# Fitting a helical minibinder to a putative phosphohydrolase

How can a small protein cover a patch of oily side chains while also accommodating the acidic groups beside it? That is the problem posed by this largely helical site on a putative metal-dependent phosphohydrolase from an Acidobacteriota bacterium. The complexes described here are models, and every outcome is a prediction drawn from them.

Target sequence: MPEHILLKRGPLTDEEWAIMKQHPIVGERICSPLKSFRLVLPVIRHHHEKMDGSGYPDGLKGEQIPITVRILQIVDIYDALTTERPYRKALPPEEAFSIMRAEAERGWWDASVLDEFEAMVLGYTLLQPARSGRE

Starting minibinder, 71 residues: QEYRRRYHKFNLSSADELIENIGPPIEELEEYIEEDSEYAEAKEAVLEELKRFLRLLKIARELLRAILRRQ

Predicted starting complex, target first:
Amino acid sequence: MPEHILLKRGPLTDEEWAIMKQHPIVGERICSPLKSFRLVLPVIRHHHEKMDGSGYPDGLKGEQIPITVRILQIVDIYDALTTERPYRKALPPEEAFSIMRAEAERGWWDASVLDEFEAMVLGYTLLQPARSGRE
Amino acid sequence: QEYRRRYHKFNLSSADELIENIGPPIEELEEYIEEDSEYAEAKEAVLEELKRFLRLLKIARELLRAILRRQ
Repeated sequence: MPEHILLKRGPLTDEEWAIMKQHPIVGERICSPLKSFRLVLPVIRHHHEKMDGSGYPDGLKGEQIPITVRILQIVDIYDALTTERPYRKALPPEEAFSIMRAEAERGWWDASVLDEFEAMVLGYTLLQPARSGRE
Repeated sequence: QEYRRRYHKFNLSSADELIENIGPPIEELEEYIEEDSEYAEAKEAVLEELKRFLRLLKIARELLRAILRRQ
């Protein structure tokens, strides 16, 4: 994997983007001989897939994406939106969920997992009724 | 068909199993990087992803528990 693509901060060319999409495959190959990696290899390979098949590297759709990966995606995106970045302030939870729901409606994320996560974050960890549209 | 969902046995156990089993991969990869510098930058990128995933898996486990409680 070319180091300059892994660490590049500007826009990627089409060729660099094609190489970057191979990163999960390279990571899986590098780690596949390691005996303790059996359970984490699917996460390494598929954590960039999207429910509509527009993700990478394999273009998996819907239930082809392992449930643990779909769950981790939801948590990952929420963490990214709600963590302060050098380029962007952390979003409040409600705003993050608004964005994530729009993306799920485009077919990117598992909407059922998102609903449960939102209920957990906004209400169920406190044992109060939560409004998520799925209750 | 929800056989793949078999959440009484699979989903919570899968998250717990990953949490219990992501520590050895992190340690094994750290040793691998120290012993063999080939692809060190890619190995370090995977290491950073695994450490992040461990933190996120604890949250994912709580999500799975909430889903299963709703039965």

Each design is made from, and compared with, the best so far, called the baseline.

## The binder's tail and the flanks of the site

What does R70E do at the end of binder helix 2, where arginine grazes target Y124? The charge reversal is predicted to be tolerated, and the baseline stays. Glutamate only brushes target L127, Q128 and R131, probably too lightly to matter.

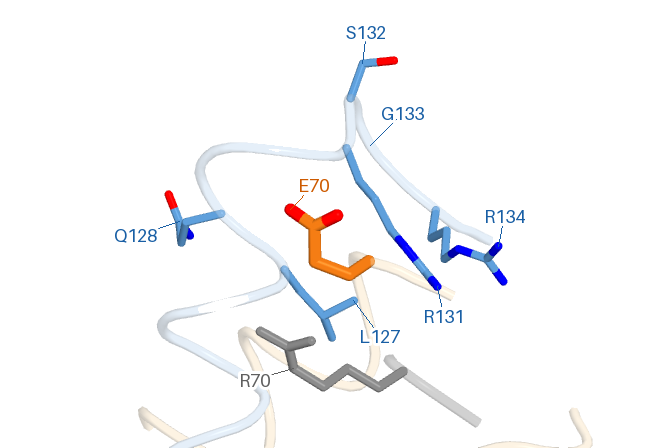
R70E near target L127, Q128 and R131, with the old side chain gray, the new one orange and target residues blue. These views use one predicted model apiece and draw its polar contacts as dashes; the text counts only contacts that most of the models share.

How does E17D fare in helix 1, where glutamate has no lasting target contact? It ranks about level and is not kept. The shorter aspartate retains the charge and likewise finds no partner.

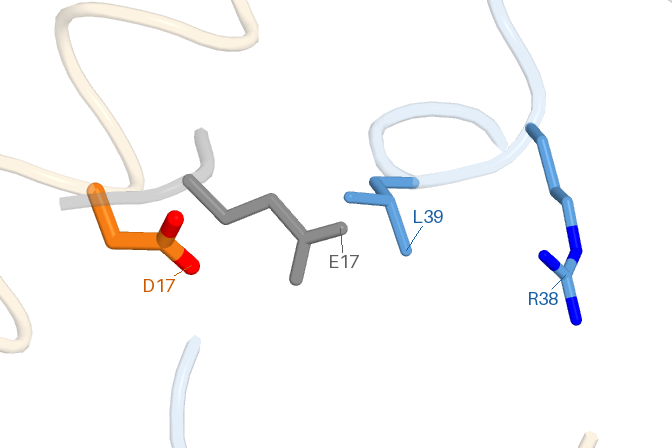
E17D beside target R38 and L39.

What about L18K+R55W, replacing a helix 1 leucine against target T68 and a helix 2 arginine paired with target D79? The pair is predicted to be damaging. No reliable pose emerges, so the new contacts are unknown. Burying a charge or losing the salt bridge could be responsible.

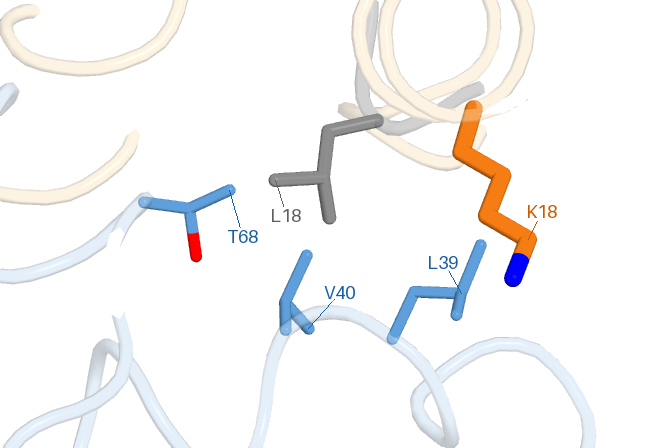
L18K, overlaid on the baseline pose, near target L39, V40 and T68.

Binder E28 rests against target L34 and hydrogen-bonds to S36 and the backbone of K35 and S36. What happens when it and the unengaged E17 change in E17W+E28W? The design ranks about the same and is set aside. W17 meets target S36 and L39, while W28 keeps L34 but loses the hydrogen bonds. The pose shifts, and gains may offset losses.

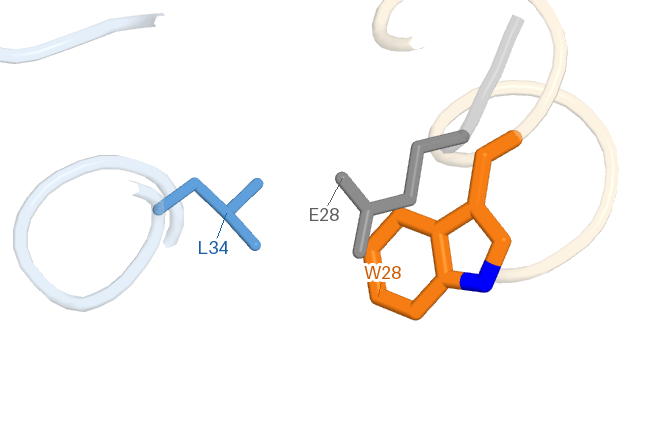
E28W beside target L34.

## The hydrophobic face and its rim

Binder A60, in helix 2, scarcely reaches target V75. What follows from A60L? The result is a large predicted gain, and this becomes the baseline. Leucine lies against target M120, plausibly filling space that alanine leaves empty. Binder H8, K9 and F10 also engage target E116, through a backbone hydrogen bond, a salt bridge and packing respectively, so the benefit may extend beyond the leucine itself.

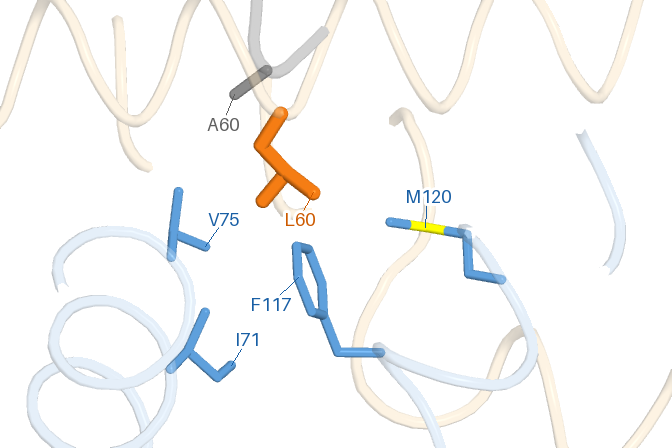
A60L among target I71, V75, F117 and M120.

How does Y7F+F53L compare, given that Y7 in helix 1 skims target E116 and F53 in helix 2 sits against target V43, H47 and L72? It ranks far lower. F7 contacts target E116, A119 and M120, while L53 retains only L72. Losing the aromatic ring's reach is a likely cause, though neither change is tested alone.

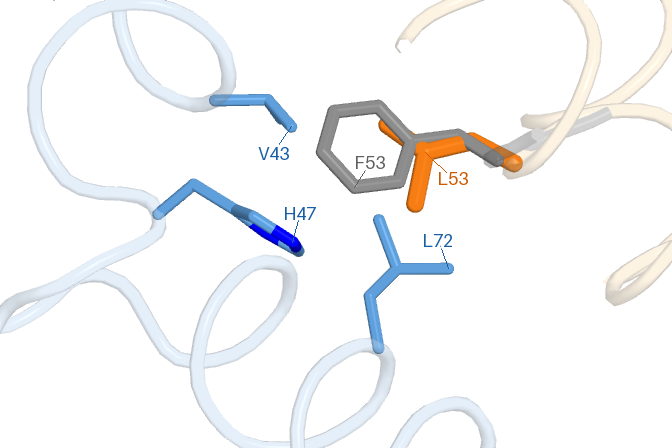
F53L with target V43, H47 and L72.

What does P24W do in helix 1, where proline lightly touches target S36? It is expected to reduce affinity. Tryptophan makes the same glancing contact, so the contacts leave the loss unexplained.

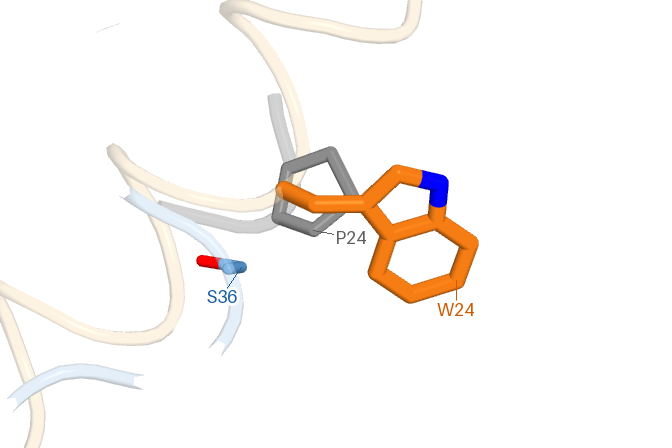
P24W beside target S36.

And E17R, at a glutamate that still has no stable partner? This change is predicted to be advantageous and joins A60L in the baseline. Arginine makes no steady contact either. Longer-range electrostatics or helix stability might explain why reversing the charge helps when shortening the acid does not.

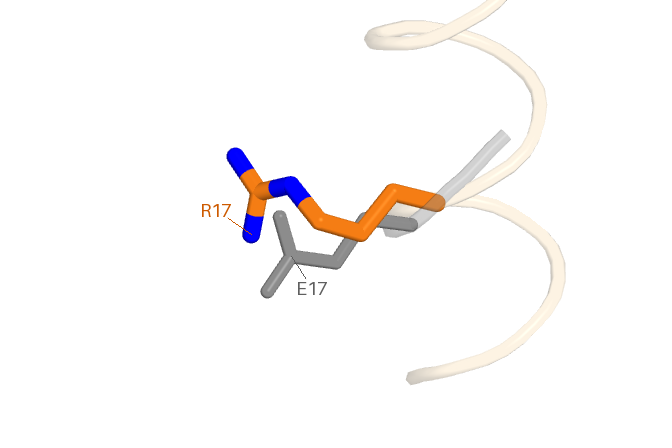
E17R, with no target residue close enough to draw.

Binder F10 now nestles among target I71, V113, E116, F117 and M120, while V46 in helix 2 meets target G27, C31 and I44. What comes of F10I+V46I? The design ranks lower. I10 keeps the same partners, but I46 loses target I44, and binder K9 trades its salt bridge with target E116 for a place near the positive target R70. Either change could be disturbing the fit.

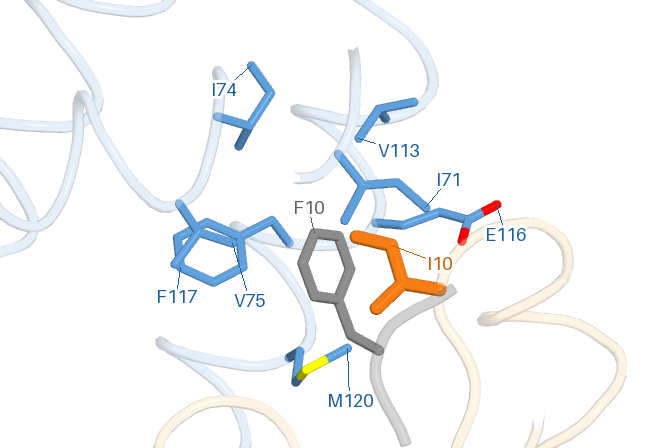
F10I among target I71, V113, E116, F117 and M120.

How does A45R fare, at a helix 2 alanine with no regular target contact? It is predicted to be tolerated, leaving the baseline unchanged. Arginine reaches target H23, a contact that apparently adds little.

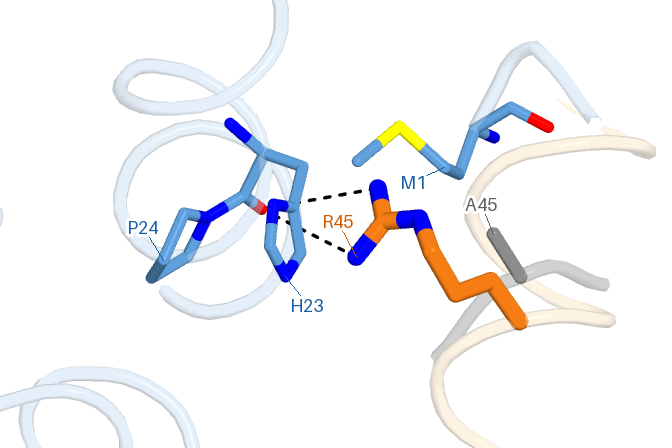
A45R near target M1, H23 and P24.

In the current baseline, binder L60 leans on target V75. What does L60Y bring? A predicted loss. Tyrosine touches target I71, V75, F117 and M120, but the pose moves, separating binder Y7 from target A119 and M120 and breaking binder H8's backbone hydrogen bond to target E116. The space seems to suit something larger than alanine, yet smaller or less polar than tyrosine.

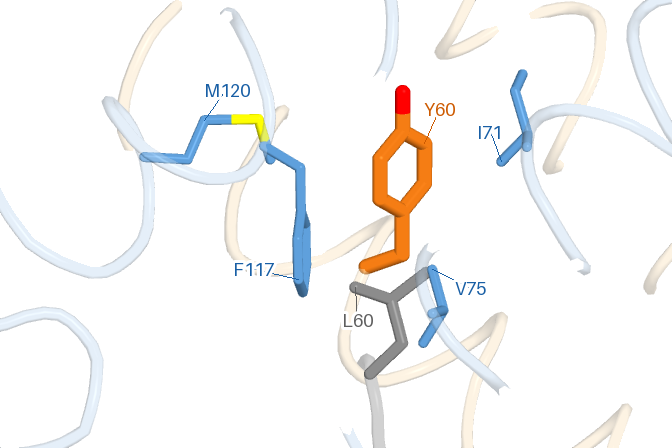
L60Y among target I71, V75, F117 and M120.

## Along binder helix 1

What happens with I22M, where isoleucine now only grazes target V40? The design ranks lower. Methionine sits more fully against V40, but binder V46 loses target I44. A closer fit in one place may loosen packing elsewhere.

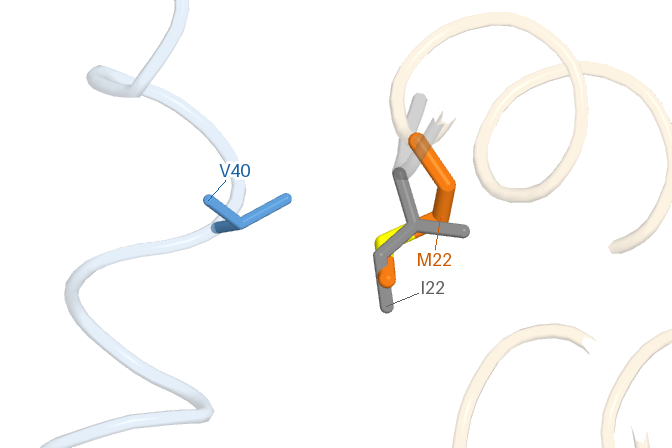
I22M beside target V40.

How about L29I, at a leucine lying against target C31 and F37? It is expected to reduce affinity. Isoleucine keeps F37 and loses C31. The two side chains are isomers, so the likely issue is shape, since isoleucine branches closer to the backbone.

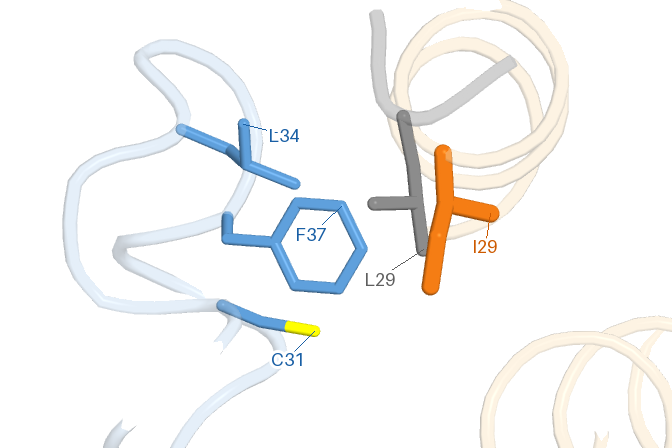
L29I with target C31, L34 and F37.

## The acidic edges and the center

Binder L56 in helix 2 contacts target D76, while the terminal Q71 has no settled partner. What does L56H+Q71H do? The pair is predicted to be damaging. H56 contacts target V75, D76 and D79 and hydrogen-bonds to D79, while H71 stays free. However, binder K9 loses its salt bridge to target E116, and binder L50 loses target I44. The new bond may not repay those losses and the cost of stripping water from histidine, though the changes cannot be judged separately.

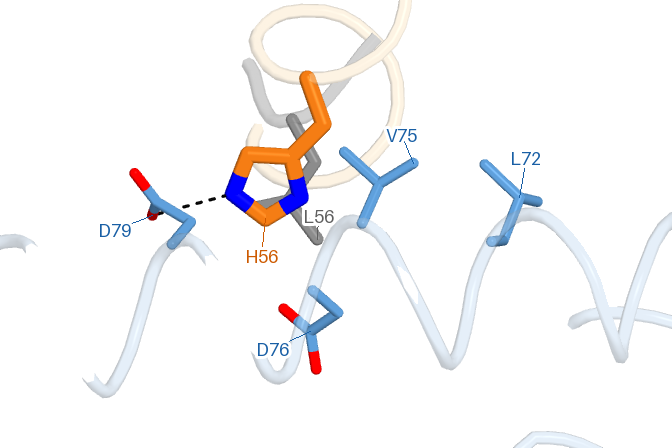
L56H near target L72, V75, D76 and D79.

What of N11L+A42D, when N11 in helix 1 lacks a steady contact and A42 in helix 2 brushes target V26 and I30? The design ranks higher, and both changes enter the baseline. L11 meets target I71, and D42 settles against V26 and I30. The pose shifts, with binder R4 forming a salt bridge to target E116 and binder Y7 moving from target A119 and M120 to S112. Added hydrophobic burial may help, but neither change can take sole credit.

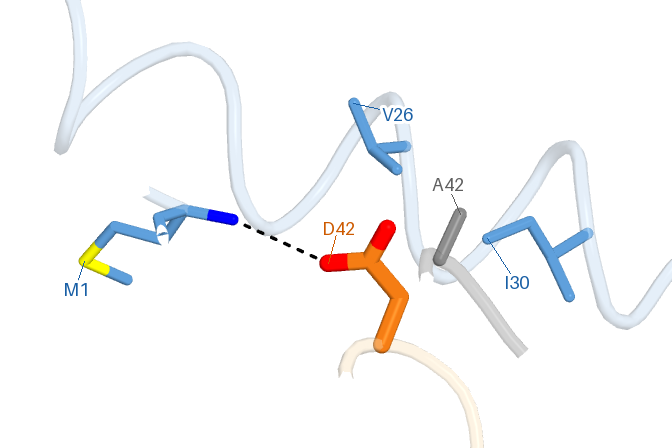
A42D near target M1, V26 and I30.

Binder F53 still rests against target V43, H47 and L72. How does F53W fare? It is expected to enhance affinity and is carried forward. Tryptophan keeps those partners and adds target I44, suggesting that its broader ring fills the hollow better. That reading also fits the predicted loss in the design carrying the smaller L53.

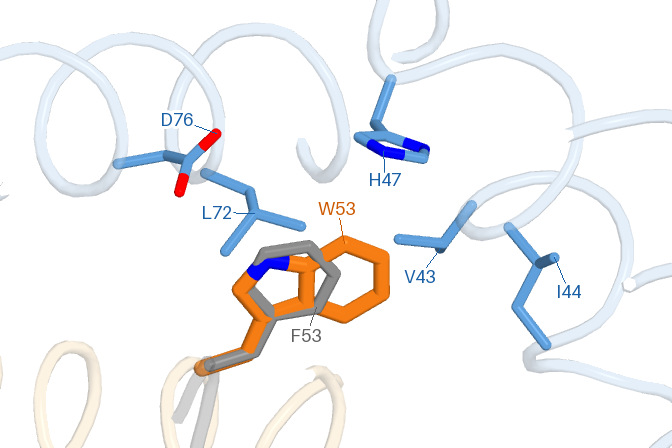
F53W among target V43, I44, H47 and L72.

## The whole interface

The best design combines N11L+E17R+A42D+F53W+A60L. It ranks far higher than the start, and its interface is modelled with confidence.

Final sequence: QEYRRRYHKFLLSSADRLIENIGPPIEELEEYIEEDSEYAEDKEAVLEELKRWLRLLKILRELLRAILRRQ

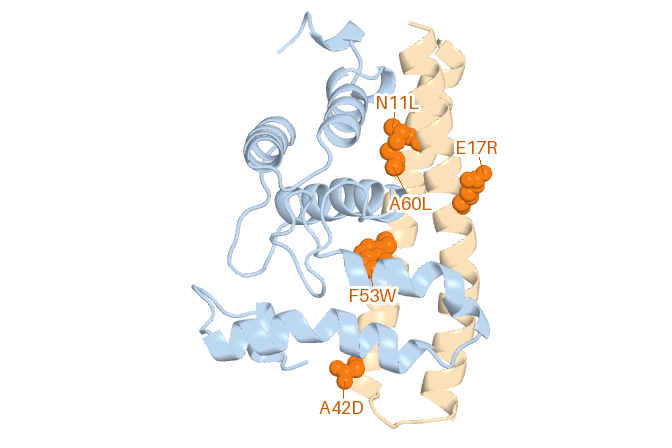
The final complex, with the target pale blue, the binder pale orange and the changed side chains as orange spheres.

The predictions favor a hydrophobic face matched in size and shape to the target. On binder helix 2, that means a large aromatic at position 53 against target V43, I44, H47 and L72, and leucine at 60 against target V75 and F117. On helix 1, they favor keeping isoleucine at 22 and leucine at 29. Leucine at 11, against target I71, is favored together with aspartate at 42, and arginine is favored at 17 despite making no steady contact.

The target's acids are met by basic side chains, with binder R4 pairing with target E116 and binder R52 with target D76 and D79. The predictions disfavor tyrosine at binder position 60 and tryptophan at 24. With less certainty, because these changes come in pairs, they also disfavor lysine at 18, tryptophan at 55, leucine at 53, histidine at 56 and isoleucine at 10 or 46. Avoid judging a side chain by its own contacts alone, since several that touch more of the target still rank lower.